Minibinder variants against the modulator of Rho-dependent transcription termination

The target is the modulator of Rho-dependent transcription termination from Pseudomonadota.

Target sequence: MTENAISCEQHDFVEVACMYRYRLRLVLKNRLIIEGIAIDIVNSPEKQECLVIDNDSRVQIELTQLVSMEVLTPNAKFREVIFE

Starting minibinder sequence: NPIPKEVRLPHPELKKKQIDEILREIRKKAKDVEKRFGVKVKVYHDPKNQEVILDINEPDELLRKIYKSPEFYALKRAYYKILRKIVKRNLKQ

Backbone model:
């Protein structure tokens, strides 16, 4: 059975980004590019896990919509995660 | 290839009291893994590397099952959840 969810390892990297409040550049499946500070992981009303990004306002992005996550913060524990 | 017996979970700069809080909560949650697999999960702090270490001294075959289990995933999620809570408190929003 194939899960429509990111892998455990991918989820761990998102957790690390939130923990250190990394500035990220995200590429989404709809081709949007969003930058901002990783704040938290929350559940949407539709029960989907979302990354909360702070970019002048709080934006919630479903984890399954991520194509890539690049860390812009210097000296970070990782540089990039590819979800697809 | 050998399966690592230590899983190293990073943390940012934290006070001793906050590290103690994390260790206490993670030891509680580690009991779910211990019960499921009949193993010991040692939880301790590596202050030099700013890591919490989960040490499970078992053969590779069992480690592979443990590391893929829902209980172990829940343990790692519990770790990151308490860290996000602590970091949030430290920043005062």
């Amino acid at each position: 059975m194939t899960e429509n969810a990111i892998s455990c390892e991918q989820h761990d990297f998102v957790e690390v980004a939130c923990m250190y409040r990394y500035r990220l550049r995200l590429v989404l499946k709809n081709r949007l590019i969003i930058e901002g500070i990783a704040i938290d992981i929350v559940n949407s009303p539709e029960k989907q896990e979302c990354l909360v990004i702070d970019n002048d306002s709080r934006v919630q992005i479903e984890l399954t919509q991520l194509v890539s996550m690049e860390v812009l913060t210097p000296n970070a524990k990782f540089r990039e995660v590819i979800f697809e | 290839n050998p399966i690592p017996k230590e899983v190293r979970l990073p943390h940012p700069e934290l006070k001793k009291k906050q590290i103690d809080e994390i260790l206490r909560e993670i030891r509680k949650k580690a009991k779910d893994v211990e019960k499921r697999f009949g193993v010991k999960v040692k939880v301790y702090h590596d202050p030099k590397n700013q890591e919490v270490i989960l040490d499970i001294n078992e053969p590779d075959e069992l480690l592979r099952k443990i590391y893929k289990s829902p209980e172990f995933y829940a343990l790692k999620r519990a770790y990151y959840k308490i860290l996000r809570k602590i970091v949030k408190r430290n920043l005062k929003q």

All structures and effects on binding described here come from computational prediction, not from laboratory measurement.

1. The binder mutation Y73L leaves predicted binding essentially unchanged from the starting design. Y73, in the binder's third helix, rests against target C8, whereas leucine only grazes that residue. Close packing by an aromatic ring therefore appears to contribute little here. The starting sequence remains the working design, on which the next variant is built.

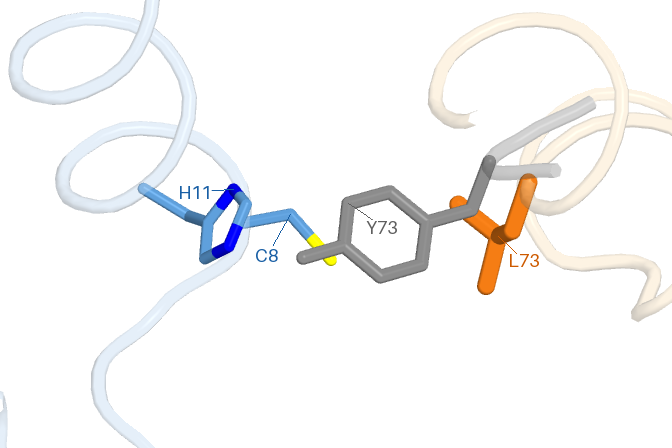
Binder mutation Y73L, with the old side chain in gray, the new one in orange, and target C8 and H11 in blue. Only one of the repeated predictions is pictured each time, with dashes for its possible hydrogen bonds; the text counts only contacts that most of the models share.

2. With K92A, predicted affinity stays about the same. The position lies at the end of helix 3, and neither lysine nor alanine makes a lasting contact with the target. The mutation is not adopted.

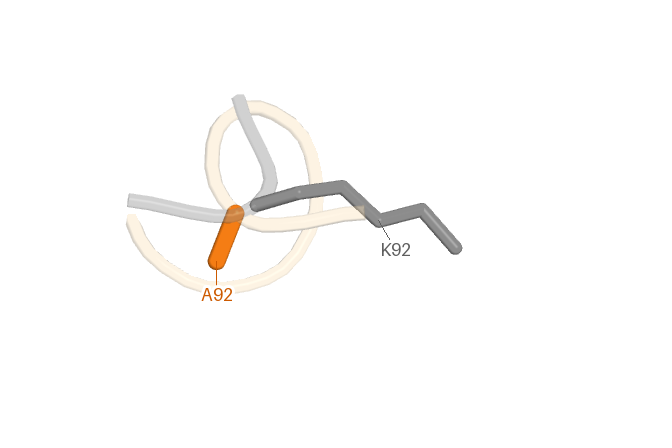
Binder mutation K92A, with no target residue near enough to be drawn.

3. Y80L makes predicted binding much weaker. In the working design, Y80 projects from helix 3 against D12, E15, V16 and M19 of a target helix. With leucine, the binder cannot be placed on the target with confidence. A smaller, branched side chain probably cannot cover the surface that the flat tyrosine ring spans, and Y80 is retained.

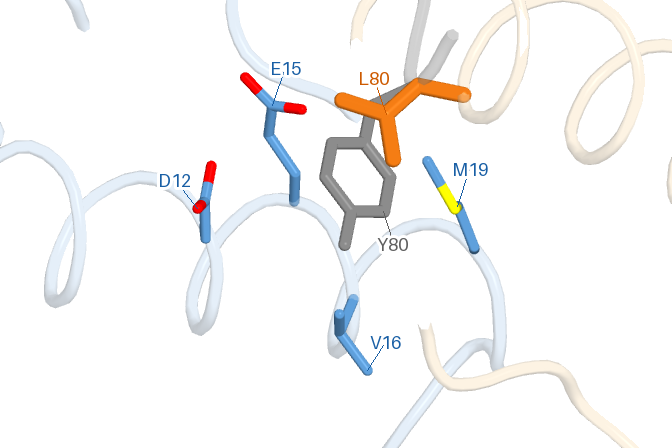
Binder mutation Y80L beside target D12, E15, V16 and M19.

4. Predicted affinity decreases sharply with R77H. Binder R77, also in helix 3, lies against target H11 and forms a salt bridge with target E49, while the histidine variant has no reliable binding arrangement. Histidine is shorter and mostly uncharged at neutral pH, so it is unlikely to replace that ion pair. The working design keeps arginine.

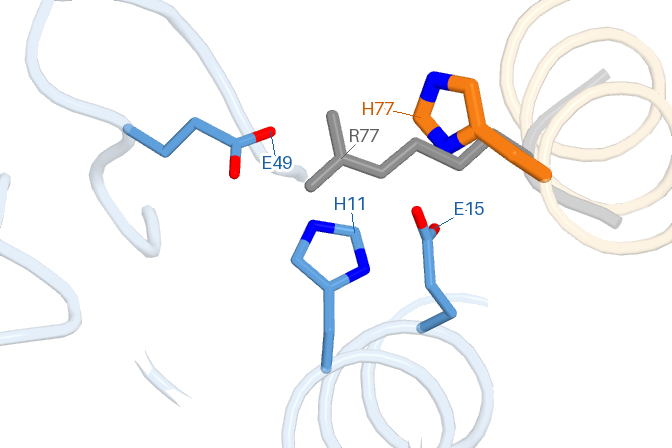
Binder mutation R77H with target H11, E15 and E49.

5. For P12L, predicted binding is greatly reduced. P12 sits in a loop near the binder's N-terminus and nestles against target M19 and Y20; with leucine there, the position of the binder becomes uncertain. Because leucine is also nonpolar, the result suggests that proline's compact shape or its restraint of the backbone matters more than hydrophobicity alone. P12 stays.

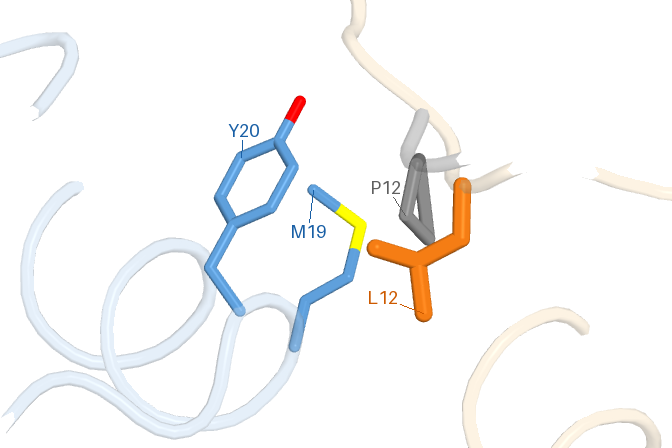
Binder mutation P12L next to target M19 and Y20.

6. L83V gives stronger predicted binding. Both leucine and valine at this helix 3 position touch target M19, so the contacts at the site do not explain the gain. One possibility is that the shorter nonpolar side chain fits better beside the methionine, which binder P12 and Y80 also approach. This variant becomes the working design.

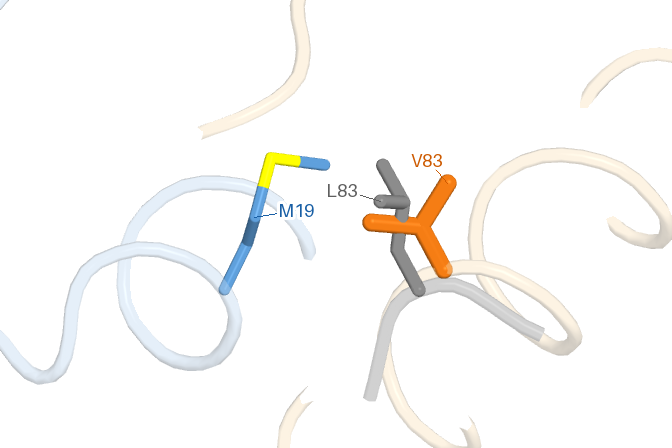
Binder mutation L83V and target M19.

7. Predicted binding is about level with the new working design after Y73G. Glycine has no side chain to meet target C8 and makes no stable target contact, and binder R84 also loses its packing against target C18. Together with Y73L, this suggests that the contact with C8 is dispensable. The mutation is not carried forward.

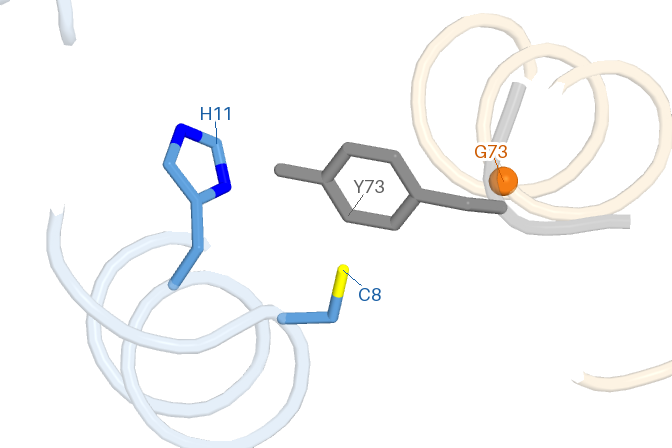
Binder mutation Y73G near target C8 and H11.

8. The modelled interface deteriorates severely with Y80R. Where tyrosine lay across target D12, E15, V16 and M19, arginine yields no dependable placement of the binder. A positive charge might seem suited to the acidic residues, but the patch also includes nonpolar valine and methionine, and it appears to need a ring more than a countercharge. The variant is set aside.

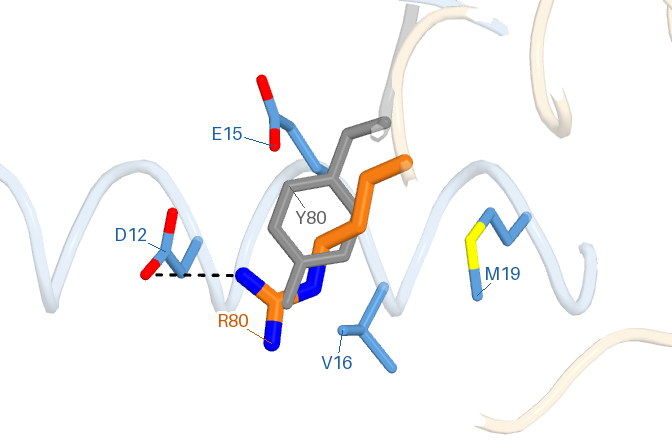
Binder mutation Y80R with target D12, E15, V16 and M19.

9. Y80M leads to far weaker predicted binding. Methionine still reaches target E15 and M19, but the contacts that tyrosine makes with target D12 and V16 are gone. This partial coverage supports the inference that a flexible hydrophobic chain cannot stand in for a broad, rigid ring. Tyrosine is kept.

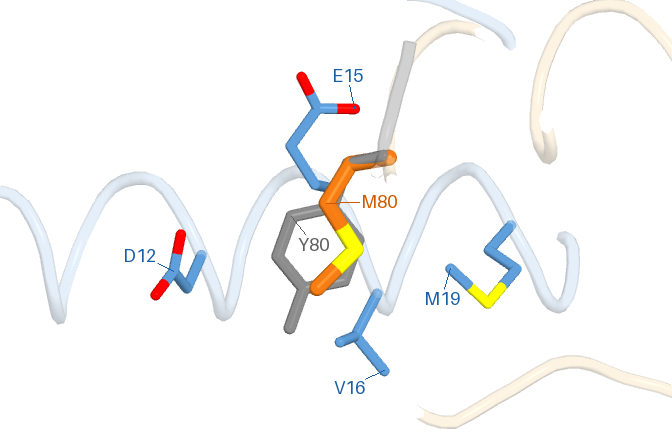
Binder mutation Y80M alongside target D12, E15, V16 and M19.

10. With R84E, predicted affinity decreases steeply. R84, in binder helix 3, forms salt bridges with target E15 and D40 and lies against target C18, D40 and I41. The glutamate variant gives no trustworthy model of the complex. Reversing the charge probably turns attraction to these acidic residues into repulsion, and the working design keeps R84.

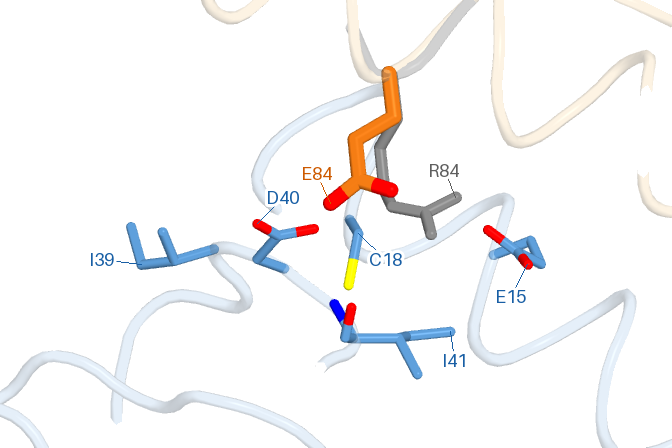
Binder mutation R84E, overlaid on the working design's pose, with target E15, C18, I39, D40 and I41.

11. R77P strongly reduces predicted binding. In the working design, arginine both packs against and hydrogen-bonds to target H11, besides pairing with target E49. Proline holds no lasting target contact, and binder Y73 loses its contact with target C8. Proline may also distort helix 3, although the loss of a long, positive side chain could account for both this result and R77H. The mutation is dropped.

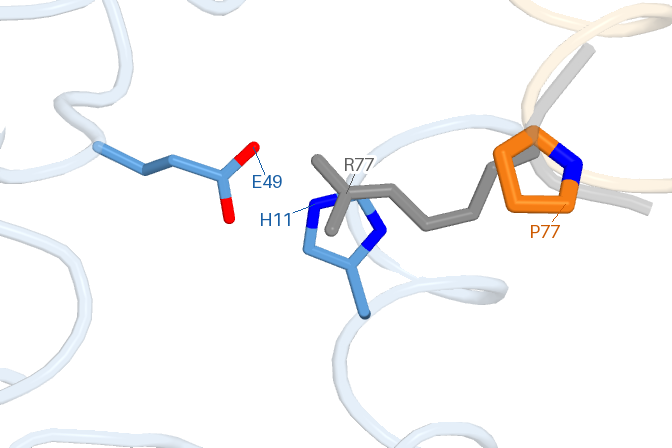
Binder mutation R77P with target H11 and E49.

12. I19V has no appreciable effect on predicted affinity. The residue belongs to binder helix 1, and neither isoleucine nor valine engages the target consistently. Trimming this nonpolar side chain appears to be tolerated, but the working design stays as it is.

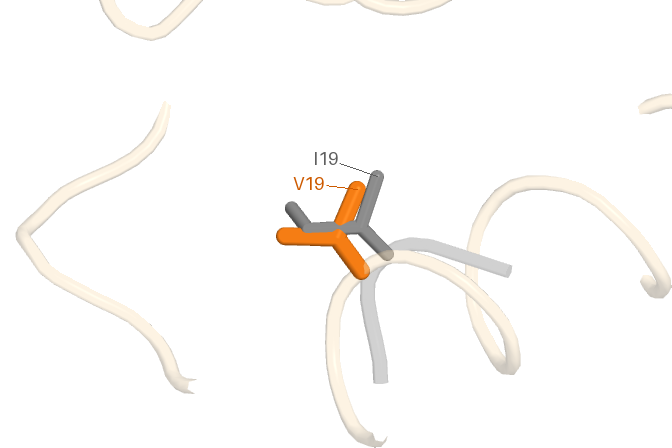
Binder mutation I19V, with no target residue within drawing range.

13. Predicted binding is much weaker with R84N. Arginine's salt bridges to target E15 and D40 and its packing around target C18, D40 and I41 give way to an uncertain complex. Asparagine is neutral, so repulsion alone cannot explain the losses at this position. The site more likely requires arginine's positive charge, its reach, or both, and R84 is retained.

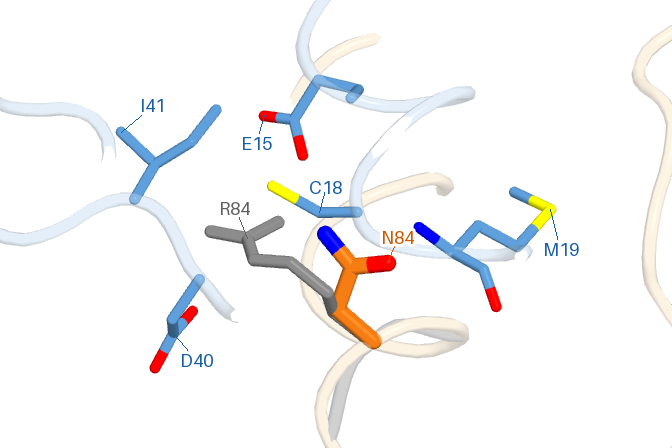
Binder mutation R84N, superimposed on the working design's pose, with target E15, C18, M19, D40 and I41.

14. Y80Q causes a large decrease in predicted affinity. Without the tyrosine against target D12, E15, V16 and M19, the binder again lacks a well-defined position. Glutamine can form hydrogen bonds but offers no aromatic face, a feature also missing from leucine, arginine and methionine. The variant is not kept.

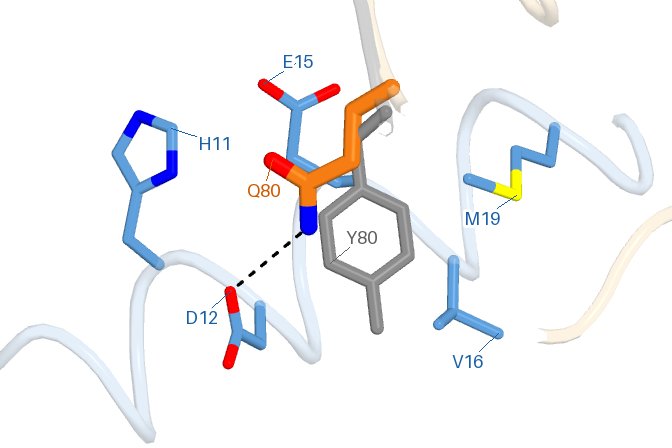
Binder mutation Y80Q among target H11, D12, E15, V16 and M19.

15. K92A, now made in the design carrying V83, improves predicted binding. Position 92 still has no persistent target contact with either side chain, but binder P10 newly settles against target Y20. The contacts do not show how a change at the end of helix 3 produces this, or why the same mutation was neutral in variant 2. The effect may depend on V83 or reflect variation between predictions. A92 joins V83 in the working design.

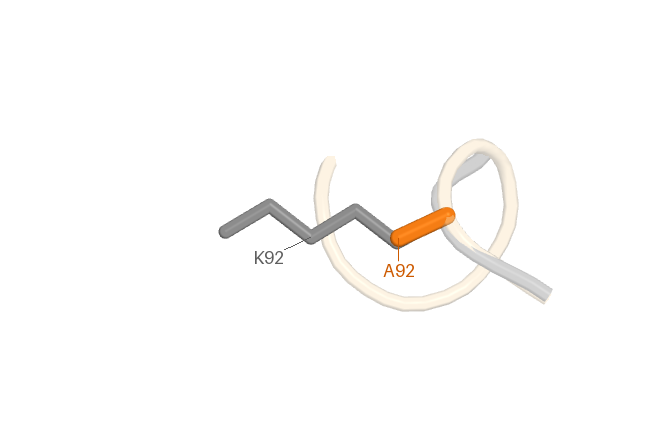
Binder mutation K92A, with no target residue close enough to appear.

16. The modelled interface improves with the binder mutation H11V. In the loop just before binder P12, H11 makes a backbone hydrogen bond to target Y20, whereas valine only brushes target M19 and Y20. These lighter contacts do not account for the gain. A β-branched residue may favor a backbone shape that suits the flanking prolines, though this is conjecture. The mutation is carried forward.

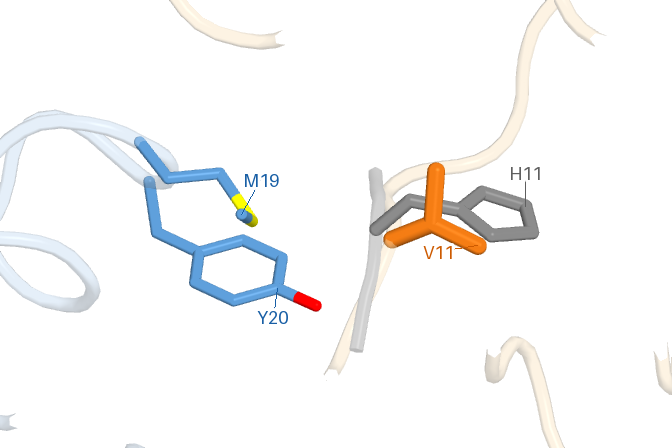
Binder mutation H11V beside target M19 and Y20.

The best design overall combines H11V, L83V and K92A. Its predicted binding is much stronger than that of the starting design, and its interface is modelled with confidence.

Final minibinder sequence: NPIPKEVRLPVPELKKKQIDEILREIRKKAKDVEKRFGVKVKVYHDPKNQEVILDINEPDELLRKIYKSPEFYALKRAYYKIVRKIVKRNLAQ

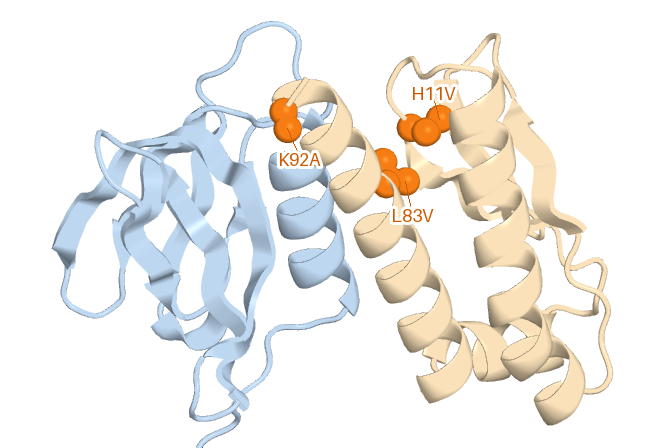
The whole final complex, with the target in pale blue, the binder in pale orange, and the side chains changed by H11V, L83V and K92A as orange spheres.

Against this target, the predictions favor a binder helix that presents an aromatic side chain flanked by long, positive ones. Binder Y80 covers target D12, E15, V16 and M19, while binder R77 pairs with target E49 and binder R84 with target E15 and D40. In the final model, binder K76 and K88 add salt bridges to target D12 and D40, respectively, and binder L91 rests on target R21, although no variant tests these positions.

Around target M19 and Y20, the predictions favor compact nonpolar binder residues: valine at 83, proline at 12 and valine at 11, with the neighboring P10 meeting target Y20 and K77. Binder positions 73 and 19 tolerate the smaller residues tried, and alanine at 92 is favored in the design carrying V83. The changes to avoid, on these predictions, are a nonaromatic residue at 80, a shorter neutral residue at 77 or 84, an acidic one at 84, and leucine in place of the loop proline at 12.